Designing an antibody Fv against a DUF4248 protein

The target is a DUF4248 domain-containing protein from Segatella copri.

Target sequence: MEKANISSKKEIARLYFPGLDDHQACNGLRRWIKQCVELESKLIQTGYVPKQRSFTPRQLELIFEYLGDPLKV

Starting Fv, numbered sequentially along each chain: VH: EVQLLQSGAELVRPGALVKLSCKASGFTITDLEIHWVKQRPEQGLEWFGWIFPEYGDTIYDPKFQGKASITADTSSNTAYLQLSSLTSEDTAVYYCAGYLFSVDITVYWGQGTSVTVSS VL: DVLMTQTPLSLPVSLGDQASISCRSSQSLVFGKGTDLLEWYLQKPGQSPKLLIYKVSNRASGVPDRFSGSGSGTDFTLKISRVEAEDLGVYYCFQDLEYPQTFGGGTKLEIK

Co-folded model of the target and the binder:
């Protein structure tokens, strides 16, 4: 059984916005997704809603593809 | 036509509190991100925070946390900026700017509200 | 904070001249797949700022094609091919990638 098919939005947001607290980091990530219209469109097709608390592996793949991998430069 | 109409000029004493308004017309305010920008007399532009009224999301410049409080009332189609513990350093024109994101970016600016803090 | 450095601070020109304004950021402004979140604003005397260029090179609606933006990463340029009287004012670059968002110090375009 595969582990970690879903990742916490707070954890992902903190990777993109390490200088913000959890609340503001999540706000920043939602804004970045909204700013990237193609990403948001594709995420919506996967069932993404802006207030969700976690991401599926497919959603994370899309996020990393469009916003860049936060663990790489 | 989309407009952001800001409240009138304020002349206030040090230590006071003011609440500035930014009313959207032509769109609902939930279609916009509302950013707040400060401009001191004969100086440049300084961004200090935003709100996305649909969700109530805010981010502040740390230098303005405790000074500025950004809110929105979707029923009145209005964003607000509250400034507290005013000093002469707060004398400025305060702009609201509404970002509309789509394929293109459109930015609507209010006309600015002048705040003068005088003893 | 991302420092935005504009040069020159003042740019005197004659009408009809080409003008070039530089903006350098202290950090890369690349967003996602190579889109840089750099905007240019013009503030005419007594007016609110107005968006000229977004994402480095895209002209906002109603902005004449004599305005062009270029650059990537940390170095950006705004060019005005033939300056007109209506172009006079203060130009600001603005980064919308890192919080807090920051403006450049401004470049005053004026007749000389």
């Amino acid at each position: 059984m595969e582990k970690a098919n879903i990742s916490s939005k707070k954890e992902i947001a903190r990777l993109y916005f390490p200088g913000l607290d959890d609340h503001q980091a999540c706000n920043g990530l939602r804004r970045w997704i909204k700013q990237c219209v193609e990403l948001e469109s594709k995420l919506i097709q996967t069932g993404y809603v802006p207030k969700q608390r976690s991401f599926t592996p497919r959603q994370l793949e899309l996020i990393f593809e469009y916003l860049g991998d936060p663990l790489k430069v | 036509e989309v407009q952001l109409l800001q409240s009138g000029a304020e002349l206030v004493r040090p230590g006071a509190l003011v609440k500035l308004s930014c009313k959207a017309s032509g769109f609902t305010i939930t279609d916009l991100e509302i950013h707040w920008v400060k401009q001191r007399p004969e100086q440049g532009l300084e961004w200090f925070g935003w709100i996305f009224p649909e969700y109530g999301d805010t981010i502040y410049d740390p230098k303005f946390q405790g000074k500025a409080s950004i809110t929105a009332d979707t029923s009145s189609n209005t964003a607000y900026l509250q400034l507290s513990s005013l000093t002469s350093e707060d004398t400025a024109v305060y702009y609201c700017a509404g970002y509309l994101f789509s394929v293109d970016i459109t930015v609507y600016w209010g006309q600015g509200t002048s705040v003068t803090v005088s003893s | 904070d991302v420092l935005m450095t504009q040069t020159p601070l003042s740019l005197p020109v004659s009408l009809g001249d080409q003008a070039s304004i530089s903006c350098r950021s202290s950090q890369s402004l690349v967003f996602g797949k190579g889109t840089d979140l750099l905007e240019w604003y013009l503030q005419k005397p007594g007016q609110s700022p107005k968006l000229l260029i977004y994402k480095v090179s895209n002209r906002a609606s109603g902005v004449p094609d004599r305005f062009s933006g270029s650059g990537s990463g940390t170095d950006f340029t705004l060019k005005i091919s033939r300056v007109e009287a209506e172009d006079l004012g203060v130009y600001y670059c603005f980064q919308d990638l890192e919080y807090p968002q920051t403006f450049g110090g401004g470049t005053k375009l004026e007749i000389k």

All structures and outcomes here come from computational predictions, not from measurements.

The first mutant is heavy-chain F52E + D57H. F52 rests against target K34, while D57 touches target N27 and forms a salt bridge with R30. The pair is predicted to be neutral, so the starting design remains the running best. E52 now bridges to target R30, H57 hydrogen-bonds to N27, and heavy-chain Y55 loses its packing against target P50 and its hydrogen bond to K51. The new acid may compensate for the one removed.

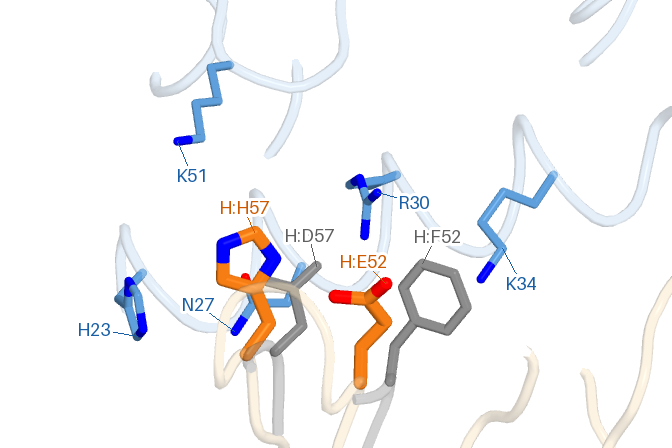
Heavy-chain F52E + D57H, with old side chains in gray, new ones in orange, and target H23, N27, R30, K34 and K51 in blue. Each close-up shows one of several predicted models, with close polar atoms joined by dashes; only those that persist from model to model count as bonds in the text.

Next comes heavy-chain Y55L + heavy-chain S102A + light-chain D96K. Y55 lies against target R30, P50 and K51, S102 grazes V37, and D96 pairs with R31 and hydrogen-bonds to Q35. The mutant ranks far lower and is dropped. No reliable complex emerges. A lysine facing target R31 could be repelled, though any of the changes might contribute.

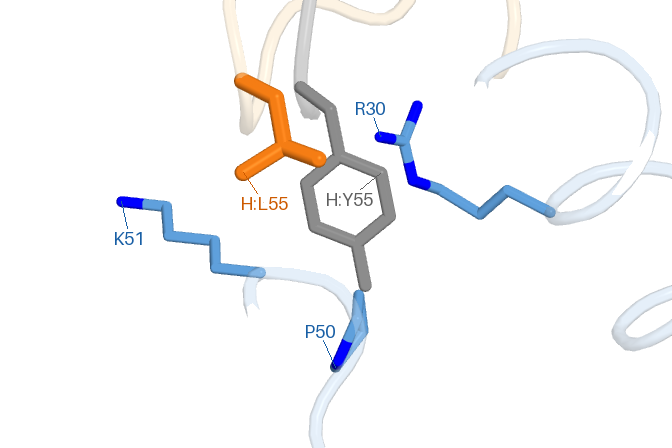
Heavy-chain Y55L beside target R30, P50 and K51.

Heavy-chain S102G + light-chain G32A alters two peripheral residues, the first brushing target V37 and the second Y66 and L67. Predicted affinity rises, making this the running best. G102 has no lasting contact, and A32 only skims target C36, Y66 and L67, so the contacts do not explain the gain.

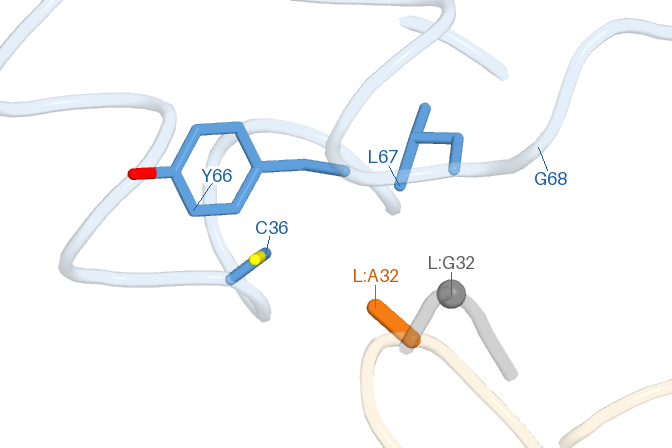
Light-chain G32A near target C36, Y66, L67 and G68.

Light-chain D96Y replaces the aspartate that engages target R31 and Q35. The predicted effect is strongly negative, and the Fv cannot be placed with confidence. Tyrosine probably costs the salt bridge while crowding a polar site.

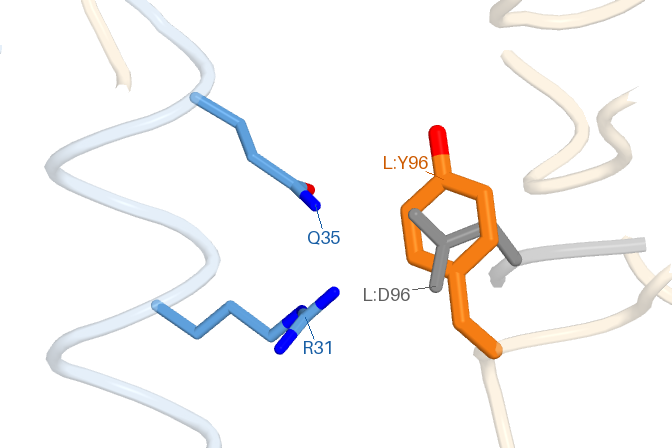
Light-chain D96Y with target R31 and Q35.

Light-chain G34I adds a branched side chain where glycine makes no consistent contact. It is predicted to boost binding and joins the running best. I34 has no persistent target partner either, leaving the cause unclear; it may restrict the shape of CDR-L1.

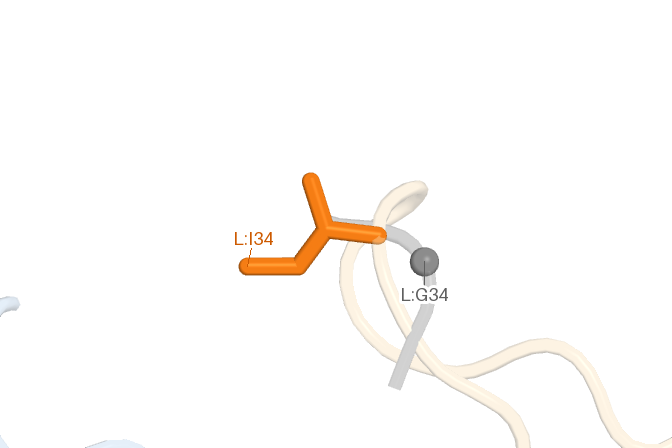
Light-chain G34I, with no target residue close enough to draw.

Heavy-chain D57R reverses the charge of the residue that touches target N27 and pairs with R30. Predicted affinity falls sharply. There is no dependable pose to inspect, but exchanging a salt bridge for two neighboring arginines is a likely cause.

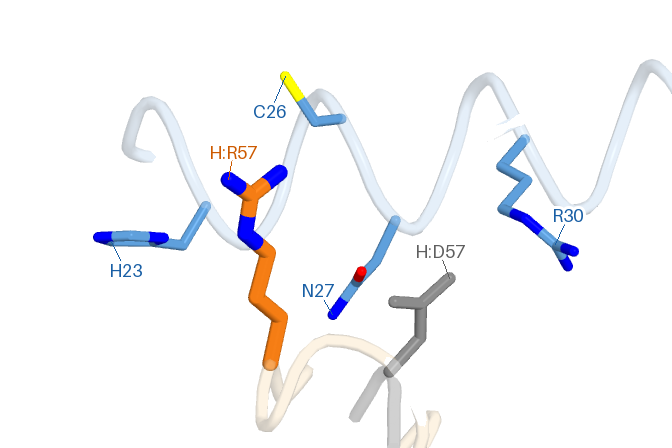
Heavy-chain D57R among target H23, C26, N27 and R30.

In heavy-chain Y55H + light-chain L37I + light-chain Y99L, the outgoing Y55 contacts target R30, P50 and K51, L37 just reaches Q35, and Y99 covers F17 and L20. This mutant ranks far below the running best and yields no trustworthy structure. Losing both tyrosines may remove important packing, but the individual effects cannot be separated.

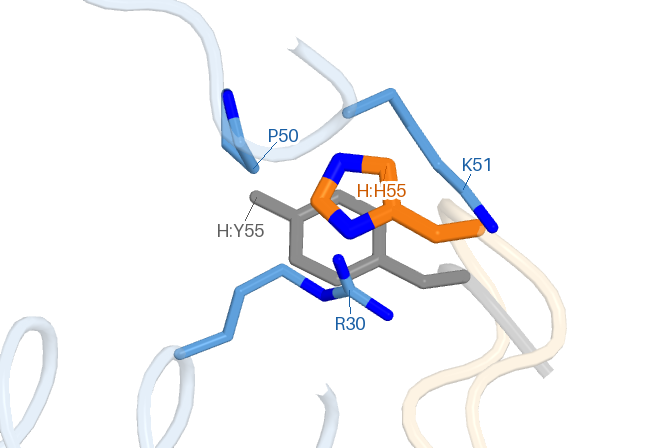
Heavy-chain Y55H next to target R30, P50 and K51.

Heavy-chain Y99R changes a CDR-H3 tyrosine with no regular target contact. It is predicted to be deleterious. The arginine lands close to target R31, which suggests charge repulsion. Other contacts shift too: heavy-chain F101 gains target K34, while heavy-chain W50 loses target N27. Even a position without contacts can put a charge within range of the target.

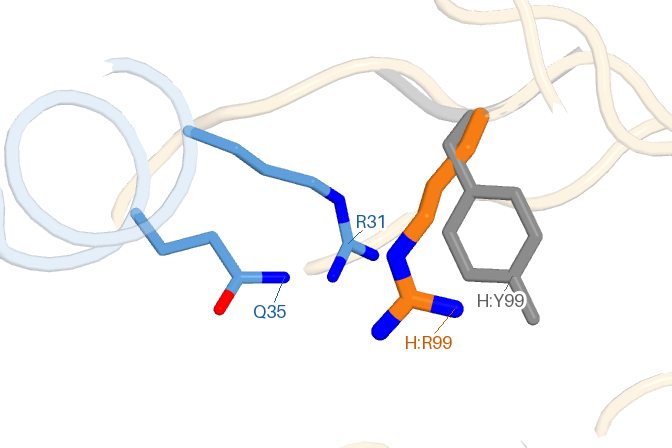
Heavy-chain Y99R with target R31 and Q35.

Heavy-chain H35E puts an acid in place of a histidine that lightly touches target R31. The change is predicted to diminish binding greatly. E35 forms no stable contact with the target, and heavy-chain T58 loses its backbone hydrogen bond to target N27. This position usually faces inward in antibodies, so the glutamate may be buried without a partner.

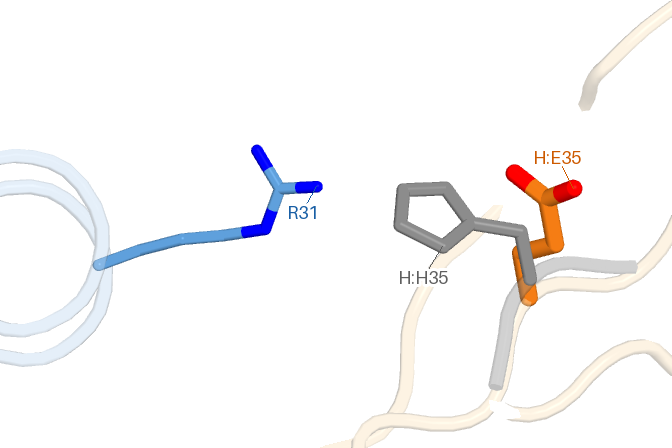
Heavy-chain H35E near target R31.

Heavy-chain L100E + heavy-chain I105Y + light-chain D96E changes two residues lacking steady contacts, along with the aspartate that meets target R31 and Q35. The combination ranks much lower. E96 keeps the salt bridge and adds a backbone hydrogen bond to target R31, Y105 grazes Q35, and E100 finds no partner. These contacts leave the loss unexplained, although the heavy-chain changes could disturb CDR-H3.

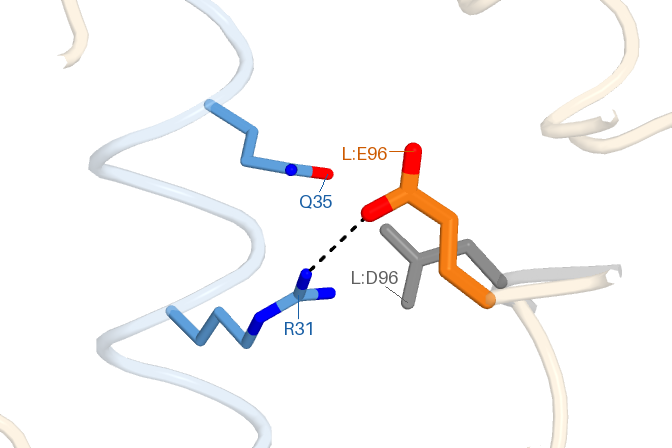
Light-chain D96E beside target R31 and Q35.

Another mutant combines heavy-chain Y55G + heavy-chain I59L + light-chain L37V. Y55 leans on target R30, P50 and K51, I59 sits against Q24 and N27, and L37 brushes Q35. Predicted affinity falls steeply, with no convincing bound arrangement. Removing the tyrosine ring is a plausible cause, though the reshaped aliphatic side chains may also matter.

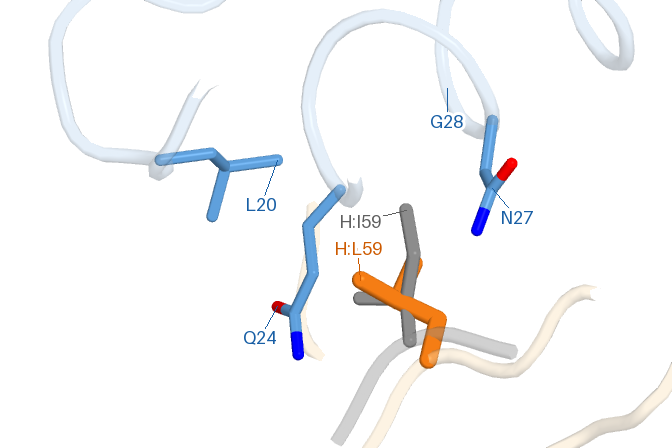
Heavy-chain I59L with target L20, Q24, N27 and G28.

Heavy-chain D57Q offers a neutral amide where aspartate meets target N27 and R30. It is predicted to be highly deleterious, and the pose becomes uncertain. Together with D57R, this suggests that target R30 needs an acidic partner. D57H may have been tolerated because heavy-chain F52E supplied one.

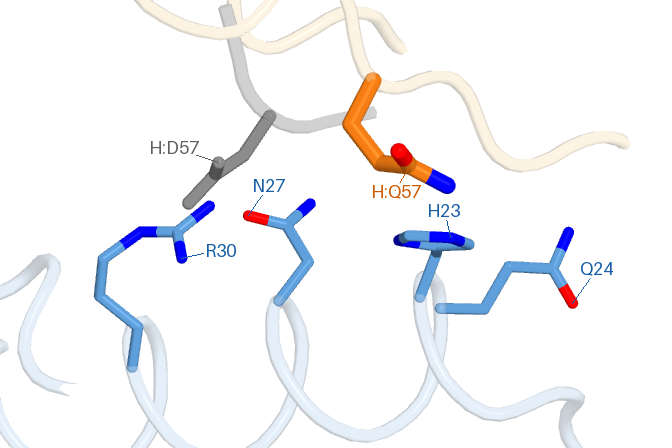
Heavy-chain D57Q near target H23, Q24, N27 and R30.

Heavy-chain G102S + light-chain A32G restores two starting residues. In the running best, G102 skims target V37 and A32 skims Y66 and L67. The predicted effect is negative, so G102 and A32 stay. The restored G32 lightly touches target L67, G68 and V73, and light-chain F31 moves from target C36 and L67 to Y16 and P70. Loop shape may be involved, but neither change is tested alone.

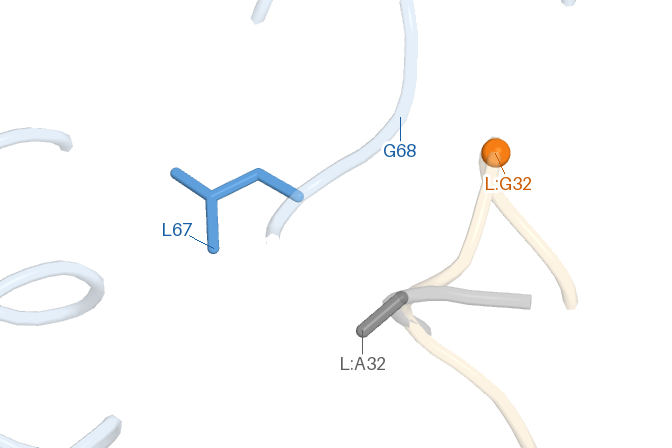
Light-chain A32G near target L67 and G68, with the old binder laid onto the new pose.

Heavy-chain F101L + light-chain F31G + light-chain Q101E replaces a ring against target Q35, a ring against W32, C36 and L67, and a glutamine at the edge of R31. The mutant ranks lower. L101 still meets target Q35, E101 gains a salt bridge to R31, and light-chain I34 reaches target L67, but G31 holds no contact. The lost hydrophobic packing may outweigh these additions.

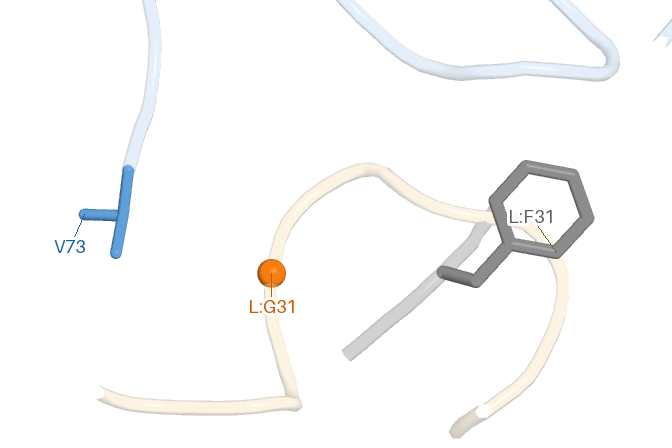
Light-chain F31G and target V73, with the old binder laid onto the new pose.

Light-chain L37A shortens a leucine that makes only glancing contact with target Q35. The predicted effect is large and negative. A37 no longer reaches the target, and light-chain F31 loses target C36. A long side chain here may support CDR-L1 more than its slight target contact suggests.

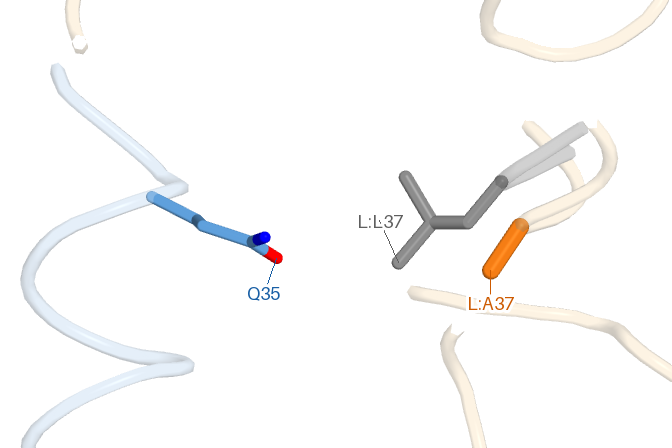
Light-chain L37A with target Q35.

Heavy-chain F52M + light-chain L37K + light-chain D96E acts along one target helix, where F52 touches K34, L37 grazes Q35, and D96 engages R31 and Q35. It is predicted to be beneficial and becomes the running best. M52 lies against target R31 and K34, K37 hydrogen-bonds to Q35, and E96 retains the R31 salt bridge. Heavy-chain E54 also pairs with target K34, while light-chain F31 trades target C36 and L67 for Y16 and P70. Lysine may preserve leucine's bulk while taking over the Q35 hydrogen bond from D96, but no single change can be credited.

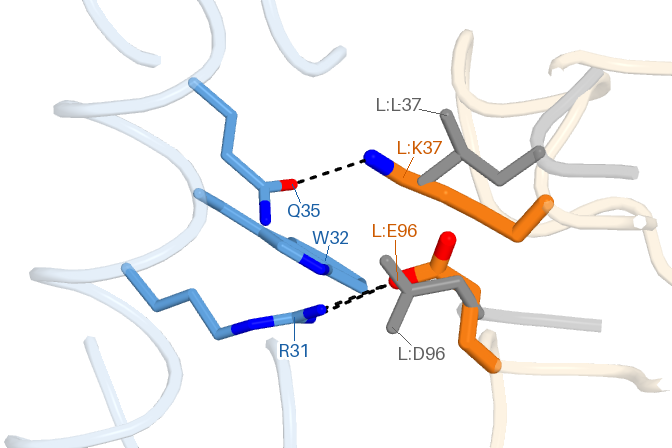
Light-chain L37K + D96E beside target R31, W32 and Q35.

Light-chain F31M + Y99R replaces two aromatics, the first against target Y16, W32 and P70 and the second against F17 and L20. The mutant ranks far lower and is set aside. No credible pose results. Arginine probably suits the nonpolar patch poorly, and methionine may not reproduce the flat surface of a ring.

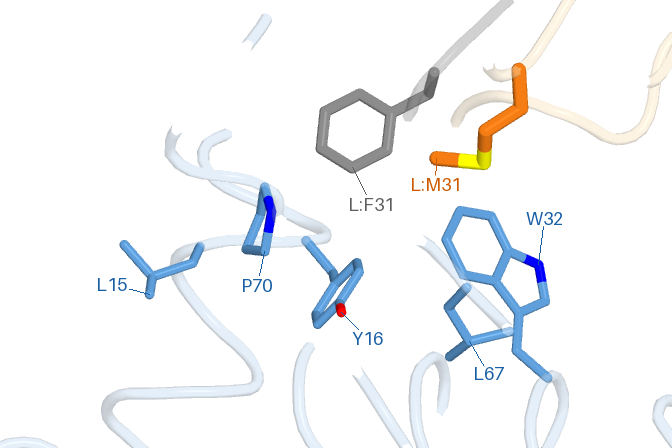
Light-chain F31M laid onto the earlier design's pose, with target L15, Y16, W32, L67 and P70.

The best design overall carries heavy-chain F52M + S102G and light-chain G32A + G34I + L37K + D96E. It ranks far higher than the start, and its interface is predicted with moderate confidence.

Final sequence: VH: EVQLLQSGAELVRPGALVKLSCKASGFTITDLEIHWVKQRPEQGLEWFGWIMPEYGDTIYDPKFQGKASITADTSSNTAYLQLSSLTSEDTAVYYCAGYLFGVDITVYWGQGTSVTVSS VL: DVLMTQTPLSLPVSLGDQASISCRSSQSLVFAKITDKLEWYLQKPGQSPKLLIYKVSNRASGVPDRFSGSGSGTDFTLKISRVEAEDLGVYYCFQELEYPQTFGGGTKLEIK

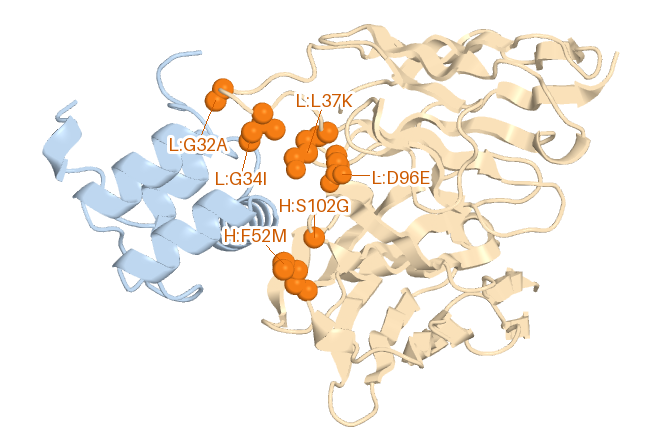
The final complex, with the target in pale blue, the binder in pale orange, and side chains that differ from the start as orange spheres.

The predictions favor a binder that meets the target's basic helix with well-placed acids: heavy-chain D57 for target R30 and the nearby loop residue K51, heavy-chain E33 and light-chain D96 or E96 for R31, and heavy-chain E54 for K34. Heavy-chain W50, M52, Y55, I59 and F101 pack along this helix, and heavy-chain T58 and Y60 add backbone hydrogen bonds. Light-chain position 37 appears to need a long side chain, with lysine able to hydrogen-bond to target Q35.

On the nonpolar surface, the favored designs keep aromatic light-chain F31 against target Y16, W32 and P70, and light-chain Y99 against target F17 and L20. Light-chain L97 and I34 both reach target W32 in the final model. Light-chain A32 and heavy-chain G102 are preferred as a pair.

The predictions disfavor stripping acids from around target R30 and R31, bringing positive charges near those arginines, or trimming light-chain position 37 to alanine. Mutants that replace heavy-chain Y55, light-chain F31 or light-chain Y99 all rank lower, though always in company with other changes. Adding an acid is not enough by itself, as heavy-chain H35E shows: it probably has to reach a partner without disturbing the surrounding packing.